# Designing a nanobody against a BrnT family toxin

The target was a BrnT family toxin from Alphaproteobacteria, and the sequence used may represent a single domain of the protein.

Target sequence: MDFEWDETKRLKNIKKHALDFIDAVVLFSNPHLTGLAKTIDAEERQLATGMIEDVCVNAVFTMRGSTIRIISMRRARDAEKQRYQKIFSS

The site combined an N-terminal strand, M1 to W5, with helical surfaces bearing R10, I14, I22, D23, V25 and V26. Nearby lay D20 and E53 in loops, and I52 and V55 in strands. The binder was a 125-residue nanobody, numbered sequentially here and not by an antibody scheme.

Starting nanobody: QVQLQESGGGLVQAGGSLRLSCAASGGTISLYSMGWFRQAPGKEREFVAASSWKYDATYYADSVRGRFTISRDNAKNTVYLEMNSLKPEDTAVYYCAARLQEKPLLSFERGADFWGQGTQVTVSS

This is the structural model for those sequences.
């Protein structure tokens, strides 16, 4: 599983959200939800909602072949977290 | 306690190649996420590449994708950075770092347990 990103965006995301793109592998290696995001510059973006340790996280990404390009990561909002919990909690 | 030592830096012409090595002593690297960072004069340190043994994953900054390759040799307790198609903007001190556990609310840099001393790479035009 391979990842890539714009390093300037990674540094901004750390400062703004306290989340490092390098840890996206944890989200994608565990149960997660995916959905469509808006298309920007003819590039389809997707959303993933999953867990990094005990933190519910939303990641915006796109696929470049088999490589996952991370665009942003933030903590999930209450509604997004509840949706995740409803689907993956029994 | 793990100690990291980089080697393989030097002066190279643009378009050239170098292979950096990060040798570990005092412990095994097989339990660590290993990363390469670089810092040019007057700039902040930036991420270059990393490899996770736990997740069998590799990571690259856009600026080096397709040109640099990270790899490991666990028998030699060493991680490598193969740098091809080098550009003057790749000129920096390159650092190896090791992080034992994923620390999702810390950057790799802030969560790294060990750092090497750095090796200079200079790419002339």
């Amino acid at each position: 599983m391979d990842f890539e990103w714009d390093e300037t965006k990674r540094l901004k995301n750390i400062k703004k959200h306290a989340l490092d793109f390098i840890d996206a592998v944890v989200l994608f290696s565990n149960p997660h939800l995916t959905g469509l995001a808006k298309t920007i510059d003819a590039e389809e973006r997707q959303l993933a909602t999953g867990m990094i340790e005990d933190v519910c996280v939303n990641a915006v990404f796109t696929m470049r072949g088999s490589t996952i390009r991370i665009i942003s990561m933030r903590r999930a909002r209450d509604a997004e977290k509840q949706r995740y919990q409803k689907i993956f909690s029994s | 306690q793990v100690q990291l030592q980089e080697s393989g830096g030097g002066l190279v012409q643009a378009g050239g190649s170098l292979r950096l090595s990060c040798a570990a002593s005092g412990g095994t690297i097989s339990l660590y996420s290993m990363g390469w960072f670089r810092q040019a004069p007057g700039k902040e340190r930036e991420f270059v590449a990393a490899s996770s043994w736990k997740y069998d994953a590799t990571y690259y900054a856009d600026s080096v994708r397709g040109r640099f390759t990270i790899s490991r040799d666990n028998a030699k307790n060493t991680v490598y950075l193969e740098m091809n198609s080098l550009k003057p903007e790749d000129t920096a001190v390159y650092y190896c770092a090791a992080r034992l556990q994923e620390k999702p609310l810390l950057s790799f840099e802030r969560g790294a347990d060990f750092w090497g001393q750095g090796t200079q790479v200079t790419v002339s035009s």

All structures and binding outcomes below were computed, and none was measured in an assay. Each round made substitutions in the template, the best design up to that point, and was judged against it.

## CDR3 and the target helices

Round 1 combined S107W and F108L, and predicted binding was weaker. In the template, binder S107 rested against target I14, while binder F108 packed on target I22 and made a backbone hydrogen bond to target D20. The variant could not be placed reliably. Tryptophan may have been too bulky, but the pair could not separate that effect from the loss of the ring at 108.

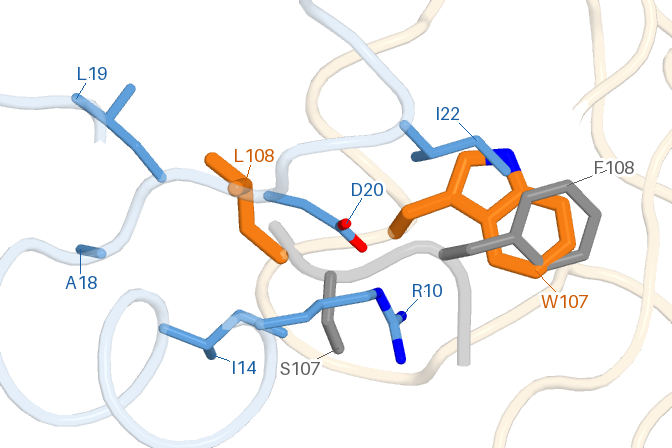
S107W and F108L overlaid on the template's pose near target I14, D20 and I22, with old side chains gray, new ones orange and target residues blue. Dashes in these pictures mark polar contacts in a single prediction; the description keeps to bonds found in a majority of the models.

Round 2 tried S107H alone, and the predicted effect was negative. Again the binding mode was uncertain. Changing the serine was therefore enough to hurt, perhaps because the space beside target I14 could not take a ring.

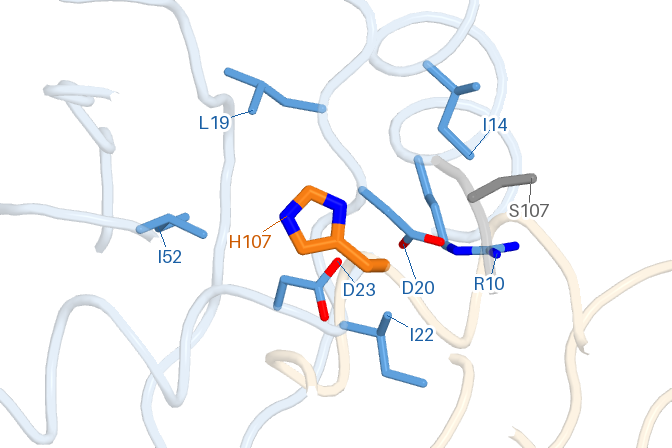
S107H overlaid on the template's pose, with target R10, I14 and D20.

In round 3, E102D with L105G was predicted to be tolerated, with little change either way. Binder residue 102 only grazed the target, at D23 and V26 before and at E53 afterward. Glycine at 105 gave up the leucine's packing on target V55 and just brushed target A18, while binder A57 gained packing on target V25. Neither replaced side chain appeared essential, and the template was kept.

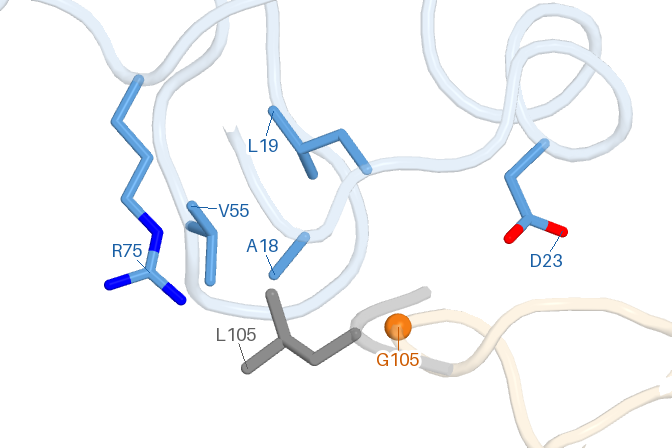
L105G, with target A18, L19 and V55.

Round 4 tested S107N, which was predicted to be severely damaging. No dependable pose emerged to show what replaced the serine's contact with target I14. Every replacement tried here was larger than serine, suggesting a cramped position, although size alone did not explain why asparagine fared worse than histidine.

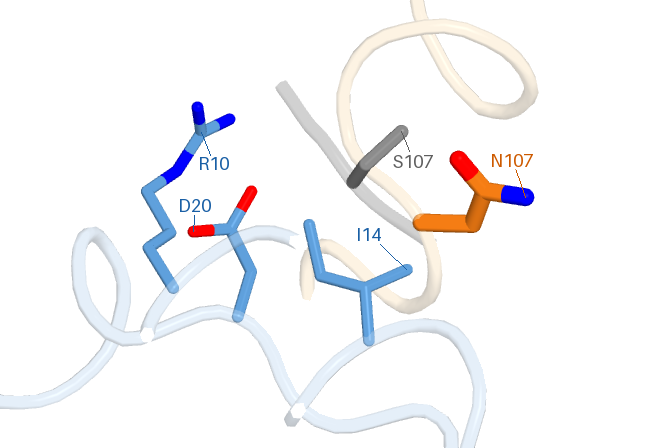
S107N, with target R10, I14 and D20.

With R99G and L105E in round 5, predicted binding was much weaker. Binder R99 had formed a salt bridge with target D23, and binder L105 had packed on target V55. The variant removed the positive charge and added a negative one near an already acidic surface. Either could have contributed, and the pose was too uncertain to decide between them.

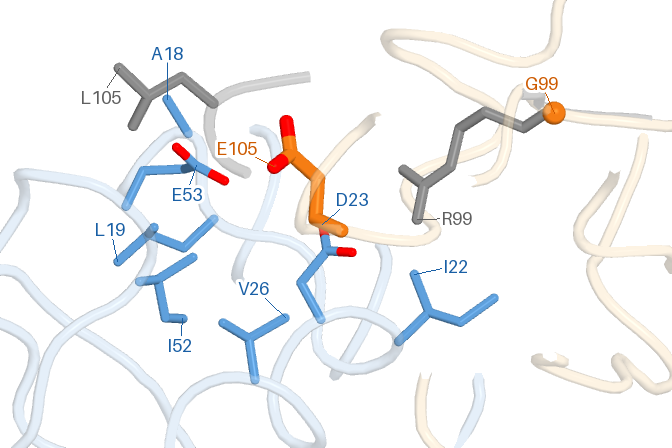
R99G and L105E overlaid on the template's pose, with target D23, I52 and E53.

## The surface around target I22 and V26

Round 6 paired Y55L with F108L and was far inferior by the score. Binder Y55, in CDR2, had lain across target V25, V26 and S29, and binder F108 against target I22. No reliable complex was modelled. Leucine is hydrophobic but lacks a broad, flat face, so losing both rings may have left these surfaces poorly covered.

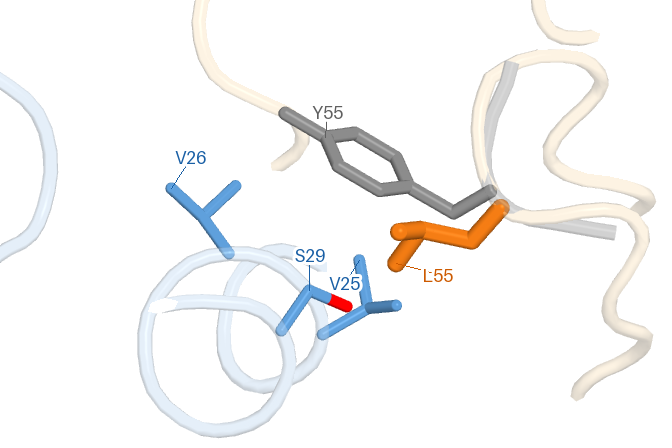
Y55L overlaid on the template's pose, with target V25, V26 and S29.

Round 7 introduced S33L and P104F, and the predicted effect was positive. Binder S33, in CDR1, had made no consistent contact, whereas leucine reached target I22. Phenylalanine at 104 kept the proline's contacts with target I52 and E53 and extended to D23 and V26. Binder D56 also gained a main-chain hydrogen bond with target M1. Both larger side chains plausibly buried more nonpolar surface, though their shares of the gain were not separated. This design became the template.

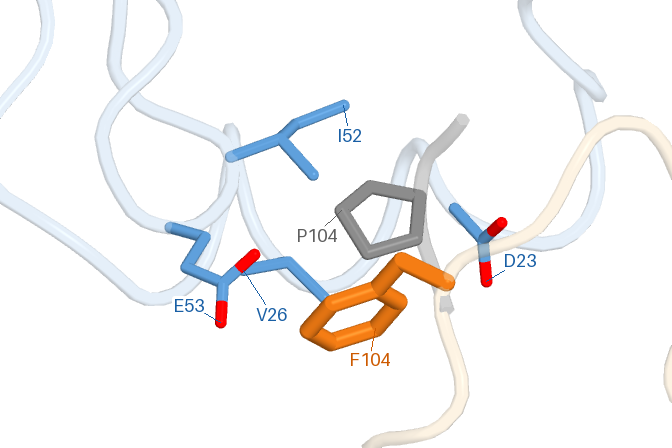
P104F, with target D23, V26, I52 and E53.

In round 8, Y55F with F108D was expected to hurt greatly. The first substitution removed only a hydroxyl from the ring lying on target V25, V26 and S29. The second put a carboxylate where a ring had covered target I22, close to the acidic target D20. Chemically the aspartate seemed the likelier cause, but with two changes and no trustworthy pose, a role for the hydroxyl remained possible.

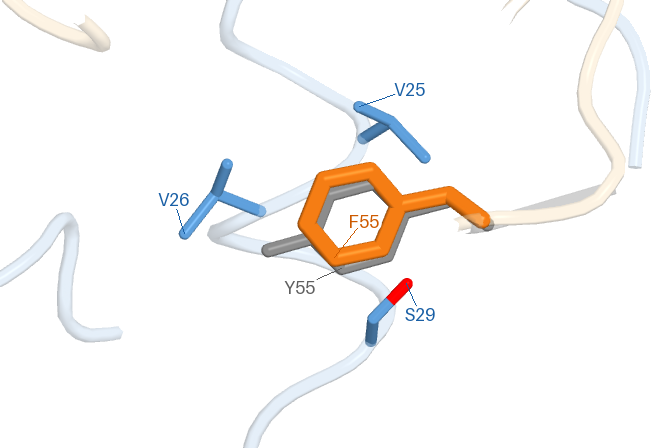
Y55F, with target V25, V26 and S29.

## CDR2 and the target's N-terminal strand

Round 9 made A57Q and Y59F, and predicted binding was much stronger. Binder A57 had made only glancing contact with target M1, F3 and V25. Glutamine hydrogen-bonded to the M1 backbone and packed on the other two. At binder position 59, phenylalanine occupied the same hydrophobic patch as tyrosine, formed by target F3, W5, I22 and V25, but without a polar hydroxyl. The gain came despite lost hydrogen bonds from binder D56 to target M1 and from binder T58 to target D2 and F3. Both substitutions were carried forward.

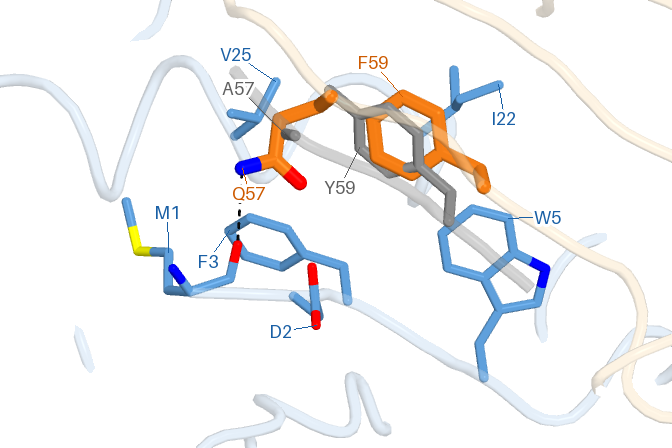
A57Q and Y59F, with target M1, F3, W5, I22 and V25.

Round 10 combined Y55I and L105I, with a strongly negative predicted effect. The packing of binder Y55 on target V25, V26 and S29, and of binder L105 on target V55, gave way to an unresolved pose. Since position 105 had accepted glycine in round 3, suspicion fell on the lost tyrosine. Position 55 was never changed alone, however, so this remained an inference.

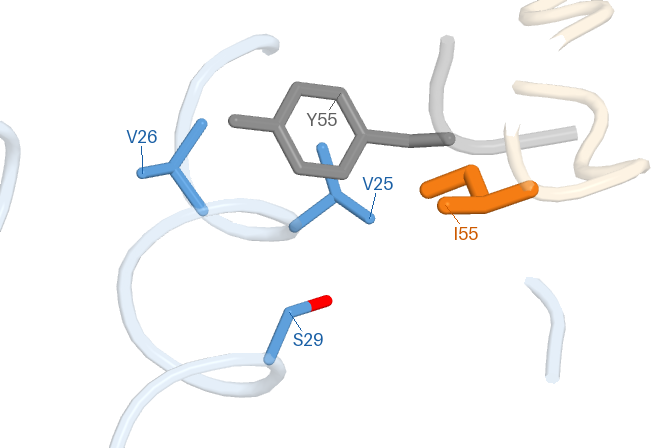
Y55I, with target V25, V26 and S29.

F59N and E109D, in round 11, were predicted to be highly damaging. Asparagine at 59 touched only target W5, leaving F3, I22 and V25, and binder Q57 lost its hydrogen bond to target M1. Aspartate at 109 kept the salt bridge to target R10 and stayed near the like charge of target D20, though no longer near E7. The contacts suggested that the main cost was a small polar residue in the hydrophobic patch.

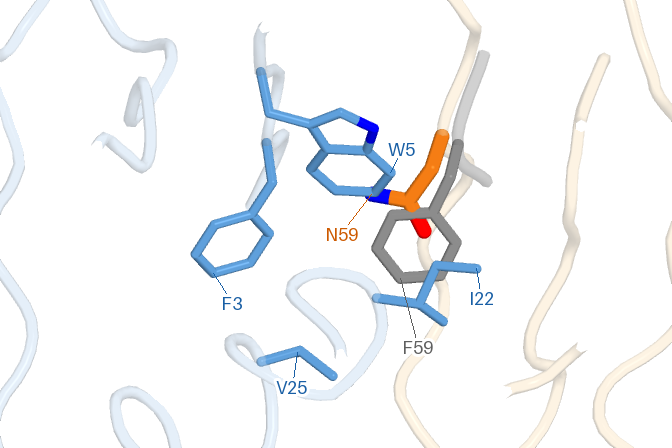
F59N, with target F3, W5, I22 and V25.

Round 12 restored the tyrosine with F59Y alone, and predicted binding was weaker. Tyrosine kept target W5 and I22 and hydrogen-bonded to the I22 backbone, but no longer packed on F3 or V25. Binder Y55 also lost its contact with target S29. Satisfying the hydroxyl may have drawn the ring out of its best position. This comparison isolated the preference for phenylalanine, which stayed in the template.

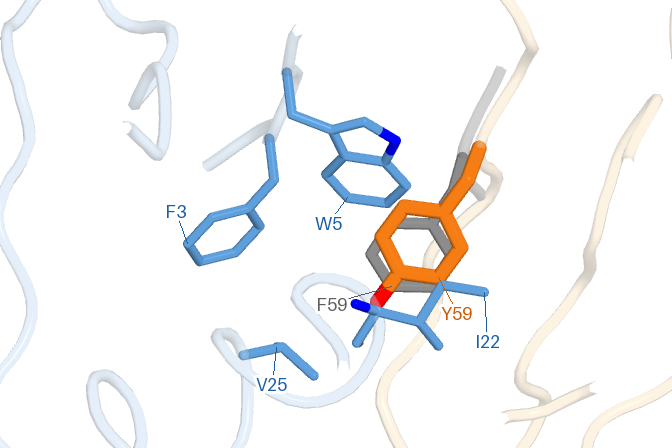
F59Y, with target F3, W5, I22 and V25.

Round 13 restored the alanine with Q57A and was far superior by the score. The glutamine's hydrogen bond to target M1 and its packing on F3 and V25 disappeared, and alanine simply rested on M1. Binder D56 and T58 now made main-chain hydrogen bonds with that methionine. Farther away, binder F47 exchanged packing on target E7 for a backbone hydrogen bond, and binder F104 lost contact with target D23.

The small side chain probably let the two backbones pair more closely. The result also pointed to Y59F as the source of the gain in round 9, showing how an unhelpful substitution can travel with a helpful one. The design with A57 and F59 became the template.

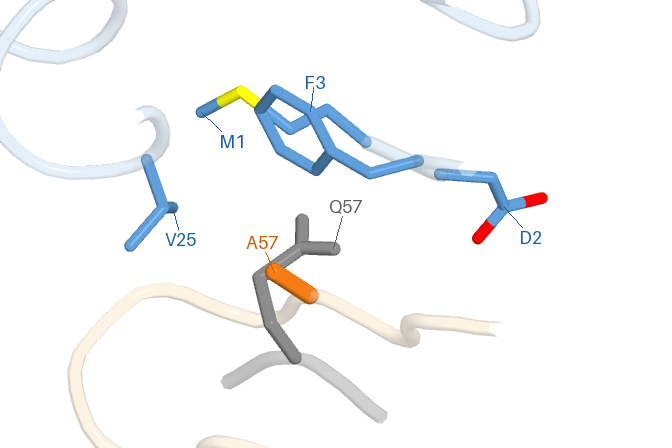
Q57A, with target M1, D2, F3 and V25.

## CDR3 positions 105 to 108 and neighboring contacts

In round 14, F108L on its own was expected to hurt. Leucine preserved both the backbone hydrogen bond to target D20 and the packing on target I22, while binder L105 lost contact with target V55. That loss was an incomplete explanation, given the tolerance of glycine at 105. The ring may have filled the space better or supported the loop's shape.

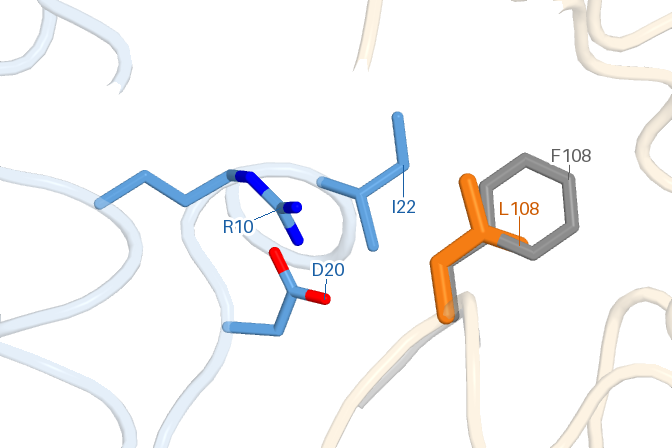
F108L, with target R10, D20 and I22.

Round 15 tried L33I with L105F, and predicted binding was essentially unchanged. Isoleucine packed on target I22 as leucine had. Phenylalanine at 105 added target L19 and I52 to the existing V55 contact, and binder F104 regained target D23. The extra contacts brought no net advantage, so the template was retained.

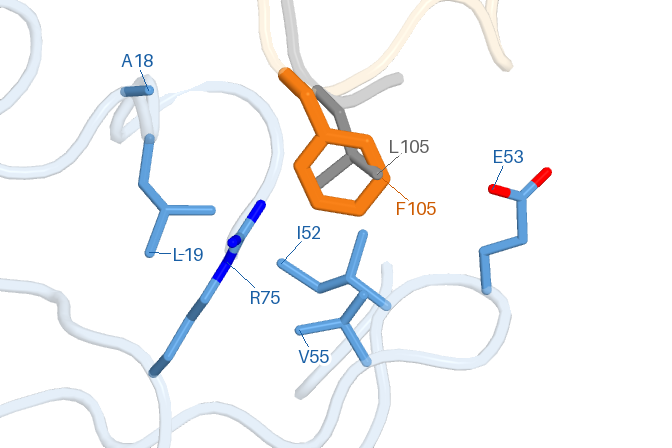
L105F, with target L19, I52 and V55.

For L106I, in round 16, the predicted effect was neutral. Both isomers lay at the fringe of the interface, scarcely reaching target D20 and D23, so their different branching probably mattered little. Binder F104 again picked up target D23, but the substitution was not adopted.

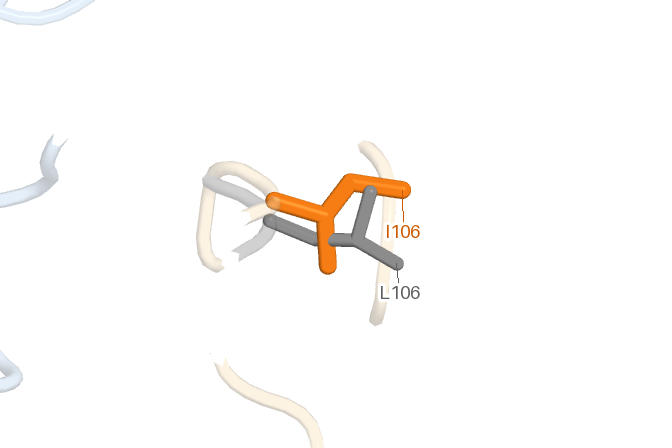
L106I, with no target residue close enough to be drawn.

## The interface as a whole

The best design came from round 13 and differed from the start by S33L, Y59F and P104F. Its predicted binding was much stronger than that of the starting nanobody, and its interface was modelled with confidence.

Final nanobody: QVQLQESGGGLVQAGGSLRLSCAASGGTISLYLMGWFRQAPGKEREFVAASSWKYDATFYADSVRGRFTISRDNAKNTVYLEMNSLKPEDTAVYYCAARLQEKFLLSFERGADFWGQGTQVTVSS

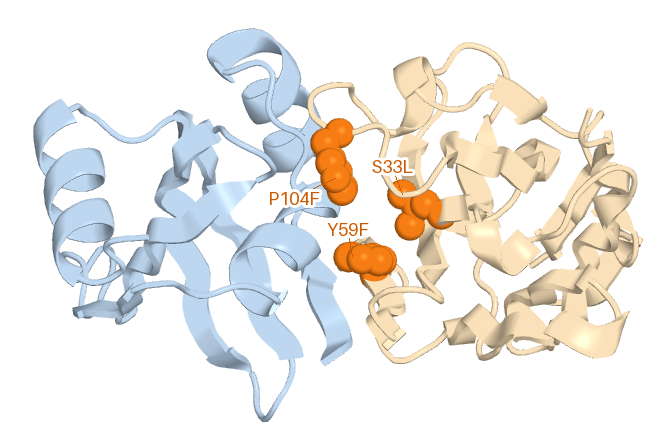
The final complex, with the target pale blue, the binder pale orange and side chains that differ from the start shown as orange spheres.

The predictions favored a binder that covered the target's hydrophobic patches while pairing with its N-terminal strand. Binder position 59 did best with phenylalanine against target F3, W5, I22 and V25. A small alanine at 57 accompanied backbone pairing by binder D56, T58, Y60 and D62. Around this core, the favored residues were phenylalanine at 108 and leucine or isoleucine at 33 on target I22, phenylalanine at 104 on target V26 and I52, and serine at 107 beside target I14. Tyrosine at 55 seemed worth keeping, although the evidence came only from paired substitutions.

Salt bridges joined binder R99 to target D23, binder E109 to target R10, binder R65 to target E4 and binder D62 to target R69, but none was tested in isolation. Binder positions 102, 105 and 106 tolerated some variation. The predictions argued against enlarging residue 107, placing glutamine at 57, adding polar groups at 59 and removing the ring at 108. They also gave reason to avoid making CDR3 more negative beside this acidic surface.